# Reshaping a nanobody against an Hpt domain, swap by swap

Our target was an Hpt domain-containing protein from Verrucomicrobiota.

Target sequence: MSTDTPIDPEAIENLRALNPDDDDAFLKDIIGIFLEDTPQRIAELKQCLVSYDQPKFTRAAHSIKGSASNLGASLVRSVAEQIEHQSRNSGLGEMEPFIQKLESEFAVAKAELDRIAGL

Starting nanobody: EVQLVESGGGLVQAGGSLRLSCAASGFTFLRYNMDWYRQAPGKQRVVVASINLGGAPYYSNSVKGRFTISRDNAKNTVYLQMNSLKPEDTAVYYCAAEAIIGVGEDKLYWGQGTQVTVSS

The two are predicted to dock like this:
């Protein structure tokens, strides 16, 4: 349980427990949503840096944090939380390294979620 | 037709407890993370607790250890147990539903709010 995995297995089991007799259909649905939505939210973060839209940037980071939380993508959640906090409190300066880290952690989480969903 | 209806607010002495409830209807409850926000007079509305689909809670530092969020997916209801209340907790408390898909302002739904007043 306390291993350094990209996806916390307890979060996956908690989602399975919500619909235990559905052959992981609910879990796969939530995985699919996260995998399709997160790149769109990351693109929105980048767009908001160009347009200087701090509130929209902060909301996009918040959305990534929430969806990563559902799947136990703890490093994605942690980076998204840092992005949300920094943008709320200090504006949009120096965000590119955080976004690059978010992309990197998403790629690692995606690989494990693909394996869990049987892709 | 999304509805979030809060209840359980009121007047309580410092050190006391209240339990807020939020009954949700008009949407698929298991597609939403649930939050409690509060708004004190003259201040911005801020999140105090959140709970994800699997039941993992998150708390602001100002309420951590005193408040407990929970959700009952069978009843489409989210709760906030508030213990050791302080005058600083005085606010209108709002239930919110945040969609787990997409982005945009239309993906966050609000209840009407319930007043919590903590007297010293």
């Amino acid at each position: 349980m306390s291993t350094d995995t990209p996806i916390d297995p307890e979060a996956i089991e908690n989602l399975r427990a919500l619909n235990p007799d559905d052959d992981d259909a609910f879990l796969k649905d939530i995985i699919g949503i996260f995998l399709e939505d997160t790149p769109q939210r990351i693109a929105e973060l980048k767009q908001c840096l160009v347009s200087y839209d701090q509130p929209k940037f902060t909301r996009a980071a918040h959305s990534i944090k929430g969806s990563a939380s559902n799947l136990g993508a703890s490093l994605v959640r942690s980076v998204a939380e840092q992005i949300e906090h920094q943008s709320r409190n200090s504006g949009l300066g120096e965000m590119e390294p955080f976004i690059q880290k978010l992309e990197s952690e998403f790629a690692v989480a995606k690989a494990e979620l693909d394996r869990i969903a049987g892709l | 037709e999304v509805q979030l209806v809060e209840s359980g607010g009121g007047l309580v002495q410092a050190g006391g407890s209240l339990r807020l409830s939020c009954a949700a209807s008009g949407f698929t409850f298991l597609r939403y993370n649930m939050d409690w926000y509060r708004q004190a007079p003259g201040k911005q509305r801020v999140v105090v607790a959140s709970i994800n689909l699997g039941g993992a809670p998150y708390y602001s530092n100002s309420v951590k250890g005193r408040f407990t969020i929970s959700r009952d997916n069978a009843k489409n209801t989210v709760y906030l147990q508030m213990n050791s209340l302080k005058p600083e907790d005085t606010a209108v408390y709002y239930c919110a539903a945040e969609a787990i898909i997409g982005v945009g302002e239309d993906k966050l739904y609000w209840g009407q709010g319930t007043q919590v007043t903590v007297s010293s």

Every structure and outcome you will meet here was a computed prediction, and none was measured in an experiment.

## Step 1: N33→I

We began in the binder's CDR1 with N33→I. The asparagine had hydrogen-bonded to target N70 and to the backbone of target G66.

When we introduced this swap, what we saw was tighter predicted binding, and the variant became the best design so far. The isoleucine rested against those same residues, although binder L53 lost touch with target L15, and binder Y58 with target R77. Perhaps nonpolar packing here more than repaid the lost hydrogen bonds.

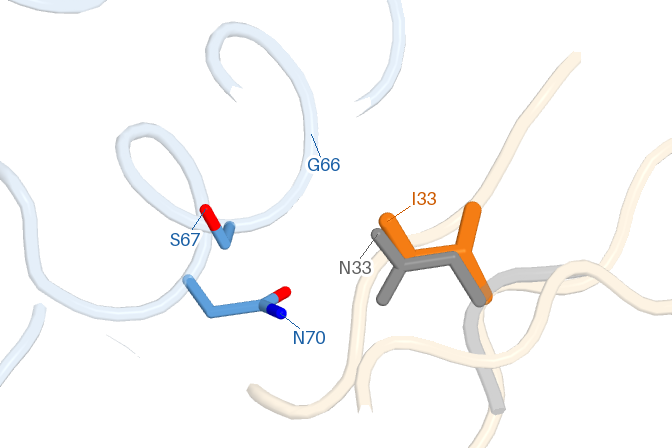
Binder N33→I, with the old side chain in gray, the new one in orange, and target G66, S67 and N70 in blue. Here and below, any dashes link polar atoms that lie close in one sampled model; a bond that most other predictions lack is treated as absent in the text.

## Step 2: I33→N and I101→F

Next, binder I33→N put the asparagine back where isoleucine had met target G66 and N70. In CDR3, I101→F replaced a residue that had leaned on the target's own I33.

Carrying both swaps, the binder improved in modelled binding and became the best design so far. Binder N33 regained its hydrogen bonds, while F101 only grazed target I33, D37 and R41. Notice that F101 was now the sole difference from the start, so it earned the credit for the gain over that design, though its faint contacts did not explain why.

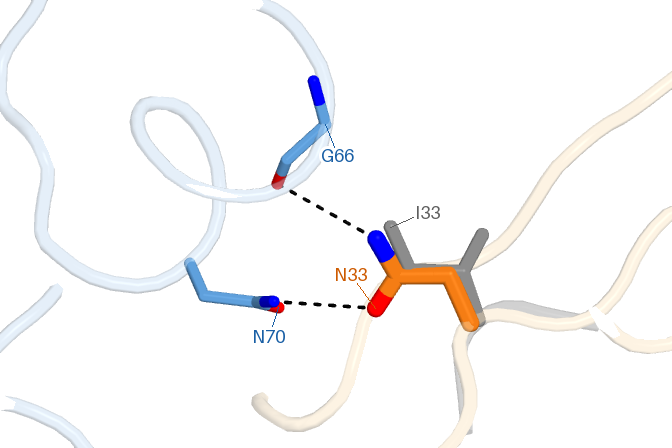
Binder I33→N beside target G66 and N70.

## Step 3: N52→P and I100→L

In CDR2, N52→P replaced a residue that had hydrogen-bonded to the side chain and backbone of target S69 and touched target N70. In CDR3, I100→L changed one nestled against target I30 and I33.

Scoring the pair suggested far poorer binding, and we set it aside. The variant could not be placed reliably on the target. Proline may have disrupted the bonding to S69 or bent the loop, but the leucine could have contributed too.

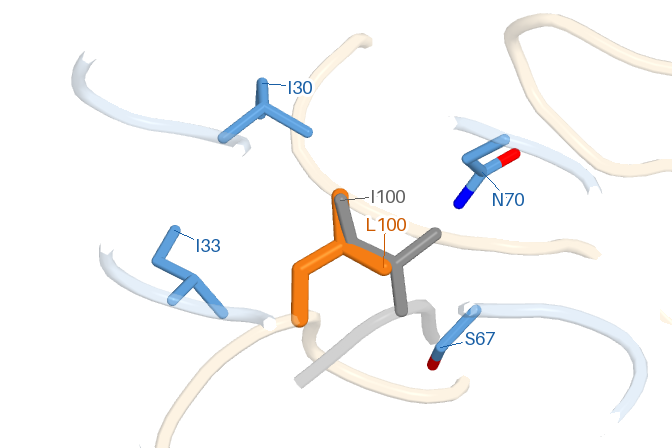
Binder I100→L near target I30, I33, S67 and N70.

## Step 4: L30→I and N33→D

Back in CDR1 came L30→I and N33→D. Binder L30 had lain against target F26, and N33 had bonded to target G66 and N70.

The model's output was impaired binding, so neither swap stayed. The isoleucine still reached F26, and the aspartate held N70 but lost the G66 backbone bond, plausibly because a carboxylate has no hydrogen to donate. Binder N52 also lost its bonds to target S69, and fresh contacts from binder R31 and I100 apparently did not compensate.

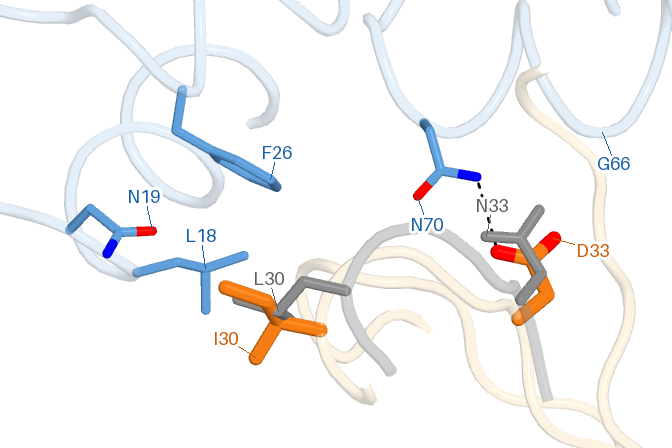
Binder L30→I and N33→D with target F26, G66 and N70.

## Step 5: L53→I and G102→R

The CDR2 swap L53→I altered a residue tucked against target L15, I30 and N70, its backbone bonded to N70. Alongside it, G102→R replaced a CDR3 glycine whose backbone had bonded to target D37 and R41.

Versus the best design so far, this variant was predicted to bind worse and was dropped. I53 kept the leucine's contacts, but R102 merely brushed D37, and binder V103 slipped off R41. That pointed toward the glycine, whose flexibility may have allowed those backbone bonds, though neither swap was tried alone.

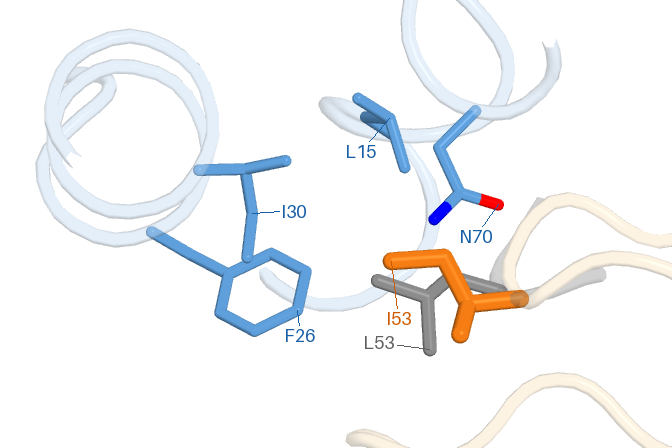
Binder L53→I among target L15, F26, I30 and N70.

## Step 6: N33→T and L53→F

Now N33→T and L53→F changed binder residues that had both bonded to target N70. N33 had also held target G66, while L53 had touched target L15 and I30.

With these swaps made, the best design so far remained by far the better predicted binder. No trustworthy complex emerged. Threonine may have been too short, or phenylalanine too bulky, but we had no contacts to judge by.

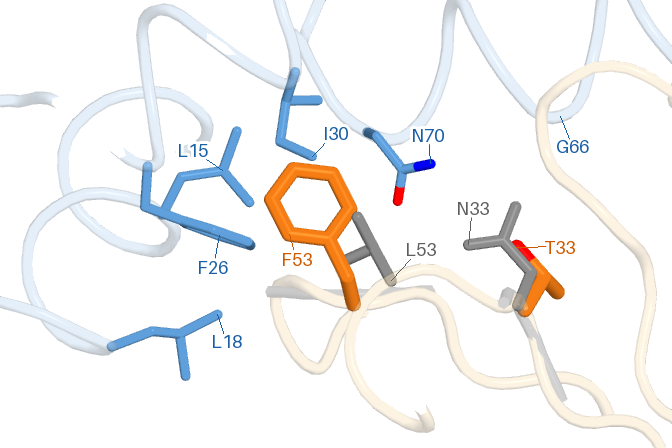
Binder L53→F and N33→T laid onto the earlier design's pose, with target L15, I30, G66 and N70.

## Step 7: G54→M and F101→W

Here both residues grew, through G54→M in CDR2 and F101→W in CDR3. The glycine had only skimmed target N14, L15 and N70, as the phenylalanine had target I33, D37 and R41.

When we introduced them, we saw much looser predicted binding and kept neither. The model found no convincing placement. Light contact does not guarantee spare room, and either larger side chain might have crowded the interface.

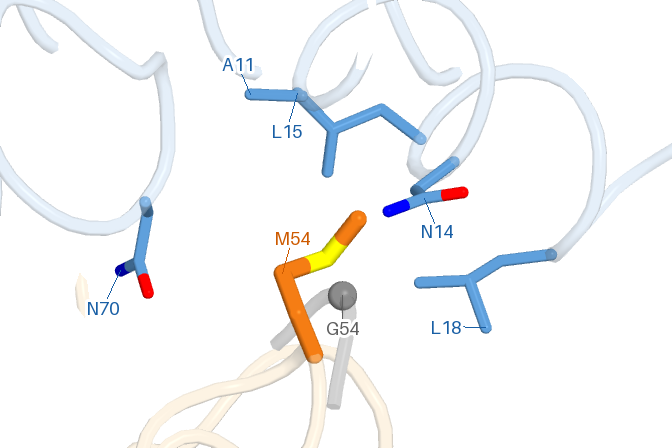
Binder G54→M near target N14, L15, L18 and N70.

## Step 8: L30→V and N33→Y

Within CDR1, L30→V shortened the residue lying on target F26, and N33→Y put a ring where asparagine had bonded to target G66 and N70.

Carrying these, the binder was severely impaired in computed binding, and we moved on without them. V30 made no lasting contact, though binder R31 now touched F26. Y33 lay on G66 without the old hydrogen bonds. In CDR3, G102 lost its bond to target D37 and V103 left target R41, so the disturbance seemed to spread across the interface.

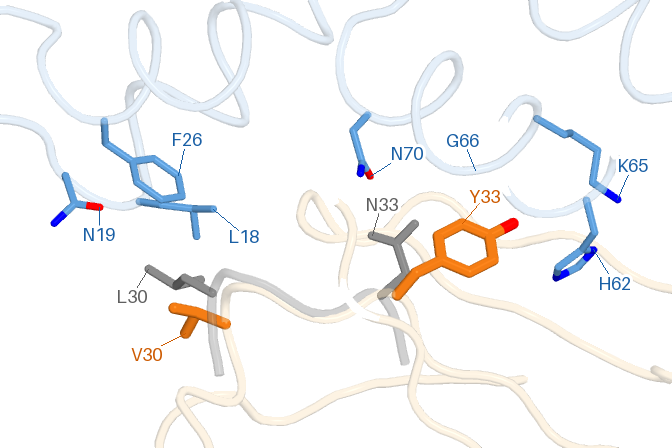
Binder N33→Y and L30→V with target F26, H62, G66 and N70.

## Step 9: L53→K and G54→D

Charges entered CDR2 with L53→K and G54→D. The leucine had sat against target L15, I30 and N70, with the glycine just reaching target N14, L15 and N70.

Scoring suggested much poorer binding, so the pair was discarded. No dependable binding arrangement was found. A likely reason was the cost of stripping water from charged groups beside a partly hydrophobic patch, though we could not divide the blame.

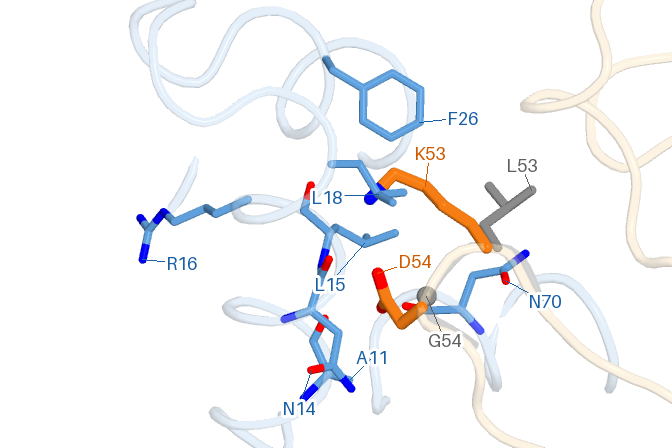
Binder L53→K and G54→D laid onto the earlier design's pose, near target N14, L15, F26 and N70.

## Step 10: Y58→D and E98→D

Then came Y58→D in CDR2 and E98→D in CDR3. By now the tyrosine had no consistent target partner, while the glutamate had hydrogen-bonded to target H62.

The model returned improved binding, and this became the best design so far. D58 formed salt bridges with target K65 and R77, despite the like charge of target E81 nearby. D98 bonded to target S63, while binder D35 and framework V47 took up H62, and binder V103 lost contact with target D37. Both charge pairing and the rearrangement around H62 may have helped.

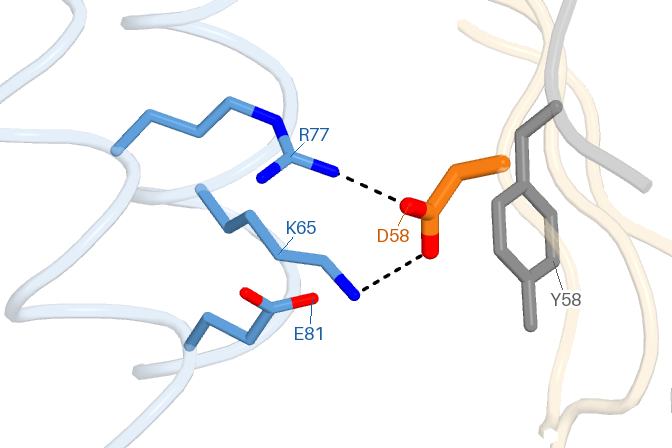
Binder Y58→D beside target K65, R77 and E81.

## Step 11: A99→Q and G102→K

In CDR3, A99→Q and G102→K lengthened small residues. Both had bonded through their backbones, A99 to target R41 and G102 to target D37 and R41.

Against the best design so far, the variant bound worse in the model and was left behind. Q99 hardly reached D37 and R41, and K102 found no stable partner. Binder N52 also came off target N70, and I100 off target I33. As in step 5, long side chains may have kept the loop's backbone from settling close.

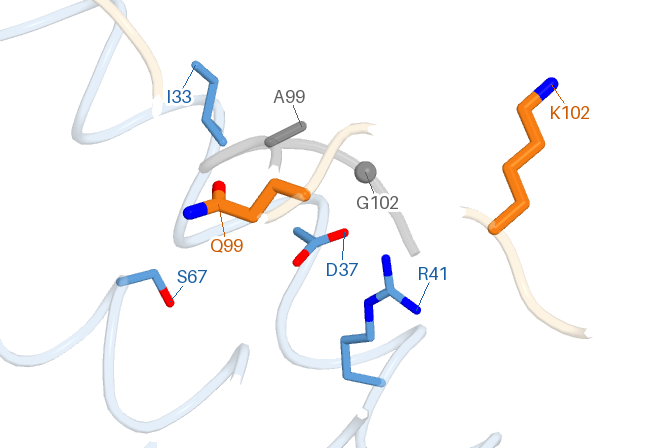
Binder G102→K and A99→Q near target I33, D37 and R41, with the old binder laid onto the new pose.

## Step 12: R31→N and K107→E

The CDR1 swap R31→N removed an arginine that had formed a salt bridge with target D29. In CDR3, K107→E reversed a charge at the fringe of target R41 and S63.

Once these went ahead, the best design so far was still much the stronger predicted binder. Neither new residue held the target. Binder A99 and I100 lost their backbone bonds to R41, although F101 and V103 gained some packing. Losing the salt bridge probably hurt, as might a more negative binder facing target D29, D37 and E44.

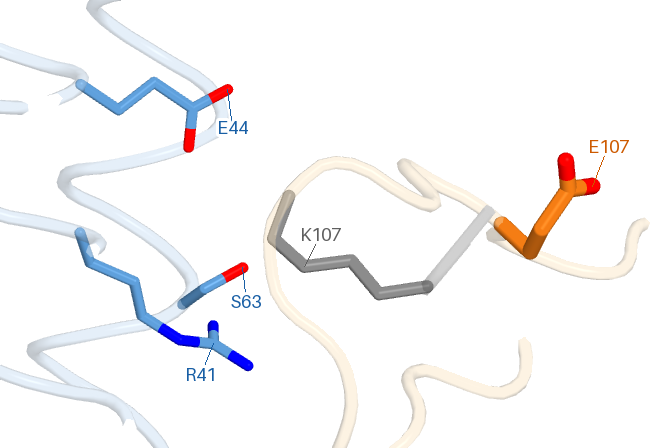
Binder K107→E near target R41, E44 and S63.

## Step 13: N52→Y

The CDR2 swap N52→Y came alone. Recall that this asparagine had hydrogen-bonded to target S69 and rested on target N70.

On introducing it, we saw looser predicted binding, so asparagine stayed. The tyrosine lay against target G66 and S69 without hydrogen bonding, and binder F101 settled onto target I33. Here, it seemed, ring packing could not replace a compact polar fit.

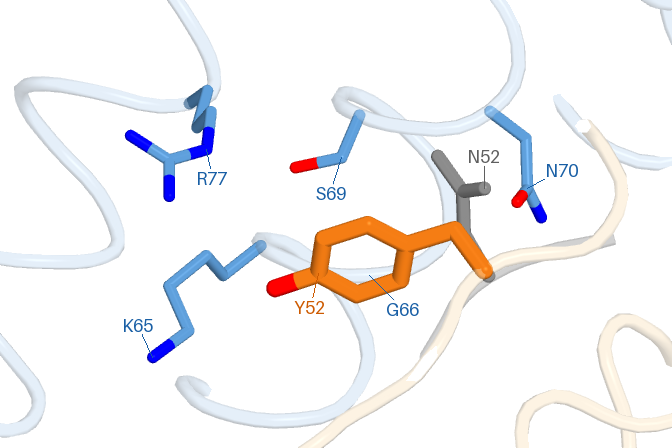
Binder N52→Y with target G66, S69 and N70.

## Step 14: F101→R and K107→Y

We returned to CDR3 for F101→R and K107→Y. The old contacts had been glancing, F101 with target I33, D37 and R41, and K107 with target R41 and S63.

With this pair aboard, the binder's modelled binding was impaired, and we dropped it. Yet R101 formed salt bridges with target D29 and E36, touched I33 and bonded through its backbone to D37. Y107 had no firm contact, and binder N52 left target N70. Perhaps the new bridges failed to repay their desolvation, or perhaps the lysine mattered.

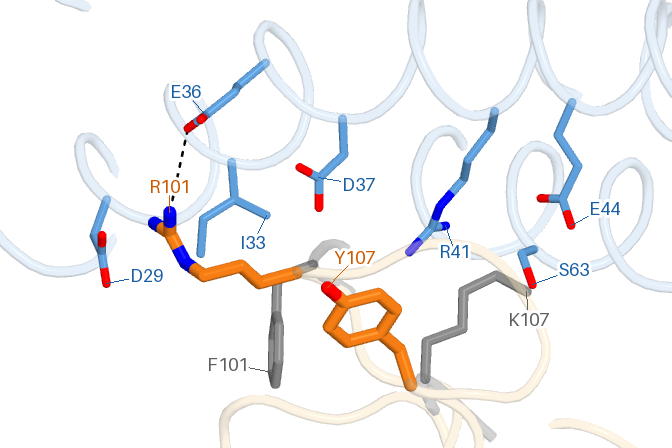
Binder F101→R and K107→Y with target D29, I33, E36, D37 and R41.

## Step 15: D58→E and K107→W

In the binder, D58→E lengthened the acid paired with target K65 and R77, while K107→W replaced the lysine skirting target R41 and S63.

Scoring pointed to poorer binding, and neither was retained. E58 kept the salt bridges, still close to target E81. W107 made no sustained contact, and binder I100 lost its backbone bond to R41. Every variant lacking K107 had fallen behind, hinting at a role for its charge, but each had carried another swap.

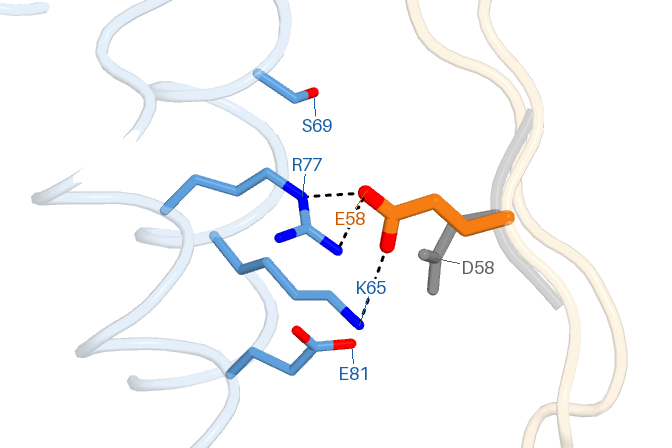
Binder D58→E beside target K65, S69, R77 and E81.

## Step 16: D58→Q

On its own, D58→Q put a neutral amide in place of the binder aspartate that bridged to target K65 and R77.

Compared with the best design so far, it was expected to bind worse, so aspartate remained. The salt bridges vanished, and Q58 only brushed R77. This suggested that attraction to the basic pair outweighed any repulsion from target E81.

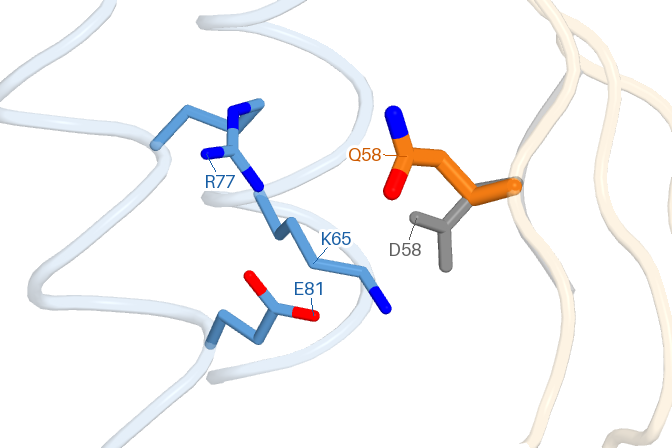
Binder D58→Q near target K65, R77 and E81.

## Step 17: N33→Q

The swap N33→Q added a methylene to the CDR1 amide that had bonded to target G66 and N70.

With that change, the best design so far stayed far ahead in predicted binding. Q33 lost those bonds and scarcely touched target H62 and G66. Binder D35, N52 and I100 each lost a contact as well. The chemistry was the same, so reach was the likely problem, which fitted the compact isoleucine doing well here.

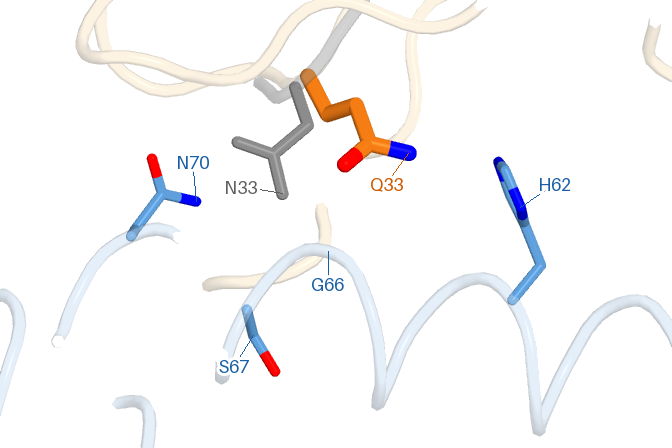
Binder N33→Q among target H62, G66, S67 and N70.

## Step 18: D58→A and F101→L

Binder D58→A removed the carboxylate facing target K65 and R77, and F101→L replaced the ring that had grazed target I33, D37 and R41.

The model reported greatly impaired binding, and the pair was rejected. A58 had no regular partner. L101 pressed against target I33, but binder I100 and G102 lost their backbone bonds to R41. The missing charge probably contributed, as in step 16, and a shifted CDR3 may have added to the cost.

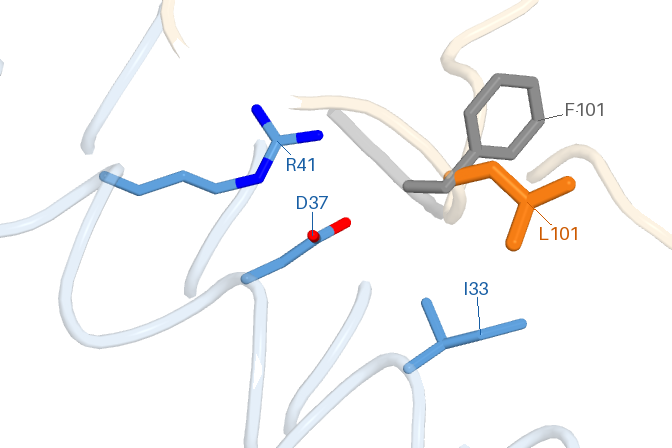
Binder F101→L beside target I33, D37 and R41.

## The overall best, and what this target wanted

The top-ranked design came from step 10. It carried Y58→D, E98→D and I101→F, and was predicted to bind far better than the start, with a confidently modelled interface.

Final sequence: EVQLVESGGGLVQAGGSLRLSCAASGFTFLRYNMDWYRQAPGKQRVVVASINLGGAPDYSNSVKGRFTISRDNAKNTVYLQMNSLKPEDTAVYYCAADAIFGVGEDKLYWGQGTQVTVSS

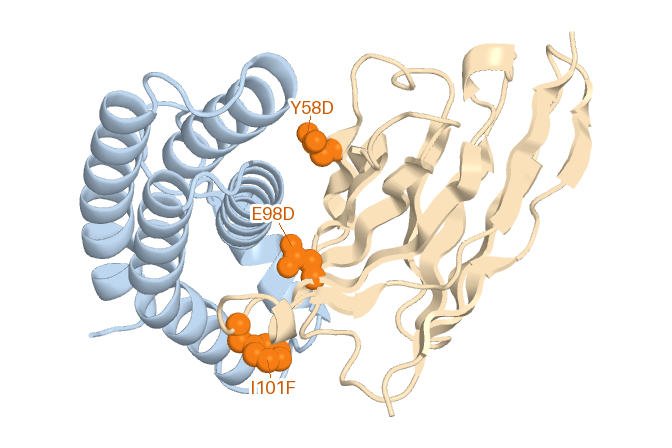
The whole final complex, with the target pale blue, the binder pale orange and the side chains that differ from the start as orange spheres.

So what should you take home? In the binder's CDR1, the predictions favored leucine at 30 against target F26, arginine at 31 opposite target D29, and a compact, neutral asparagine or isoleucine at 33. In CDR2, they favored N52 bonding to target S69, hydrophobic L53 against target L15 and I30, and an acid at 58 facing target K65 and R77.

In CDR3, the preferred design placed D98 at target S63, leaving target H62 to binder D35 and V47. It set I100 against target I30 and I33, with phenylalanine at 101. Small A99, G102 and G104 offered their backbones to the patch of target D37, R41 and E44.

The predictions argued most directly against glutamine at binder 33 or 58 and tyrosine at 52. More tentatively, since those swaps came in pairs, they disfavored long side chains at 102, added bulk or charge at 53 and 54, and loss of the positive charges at 31 and 107.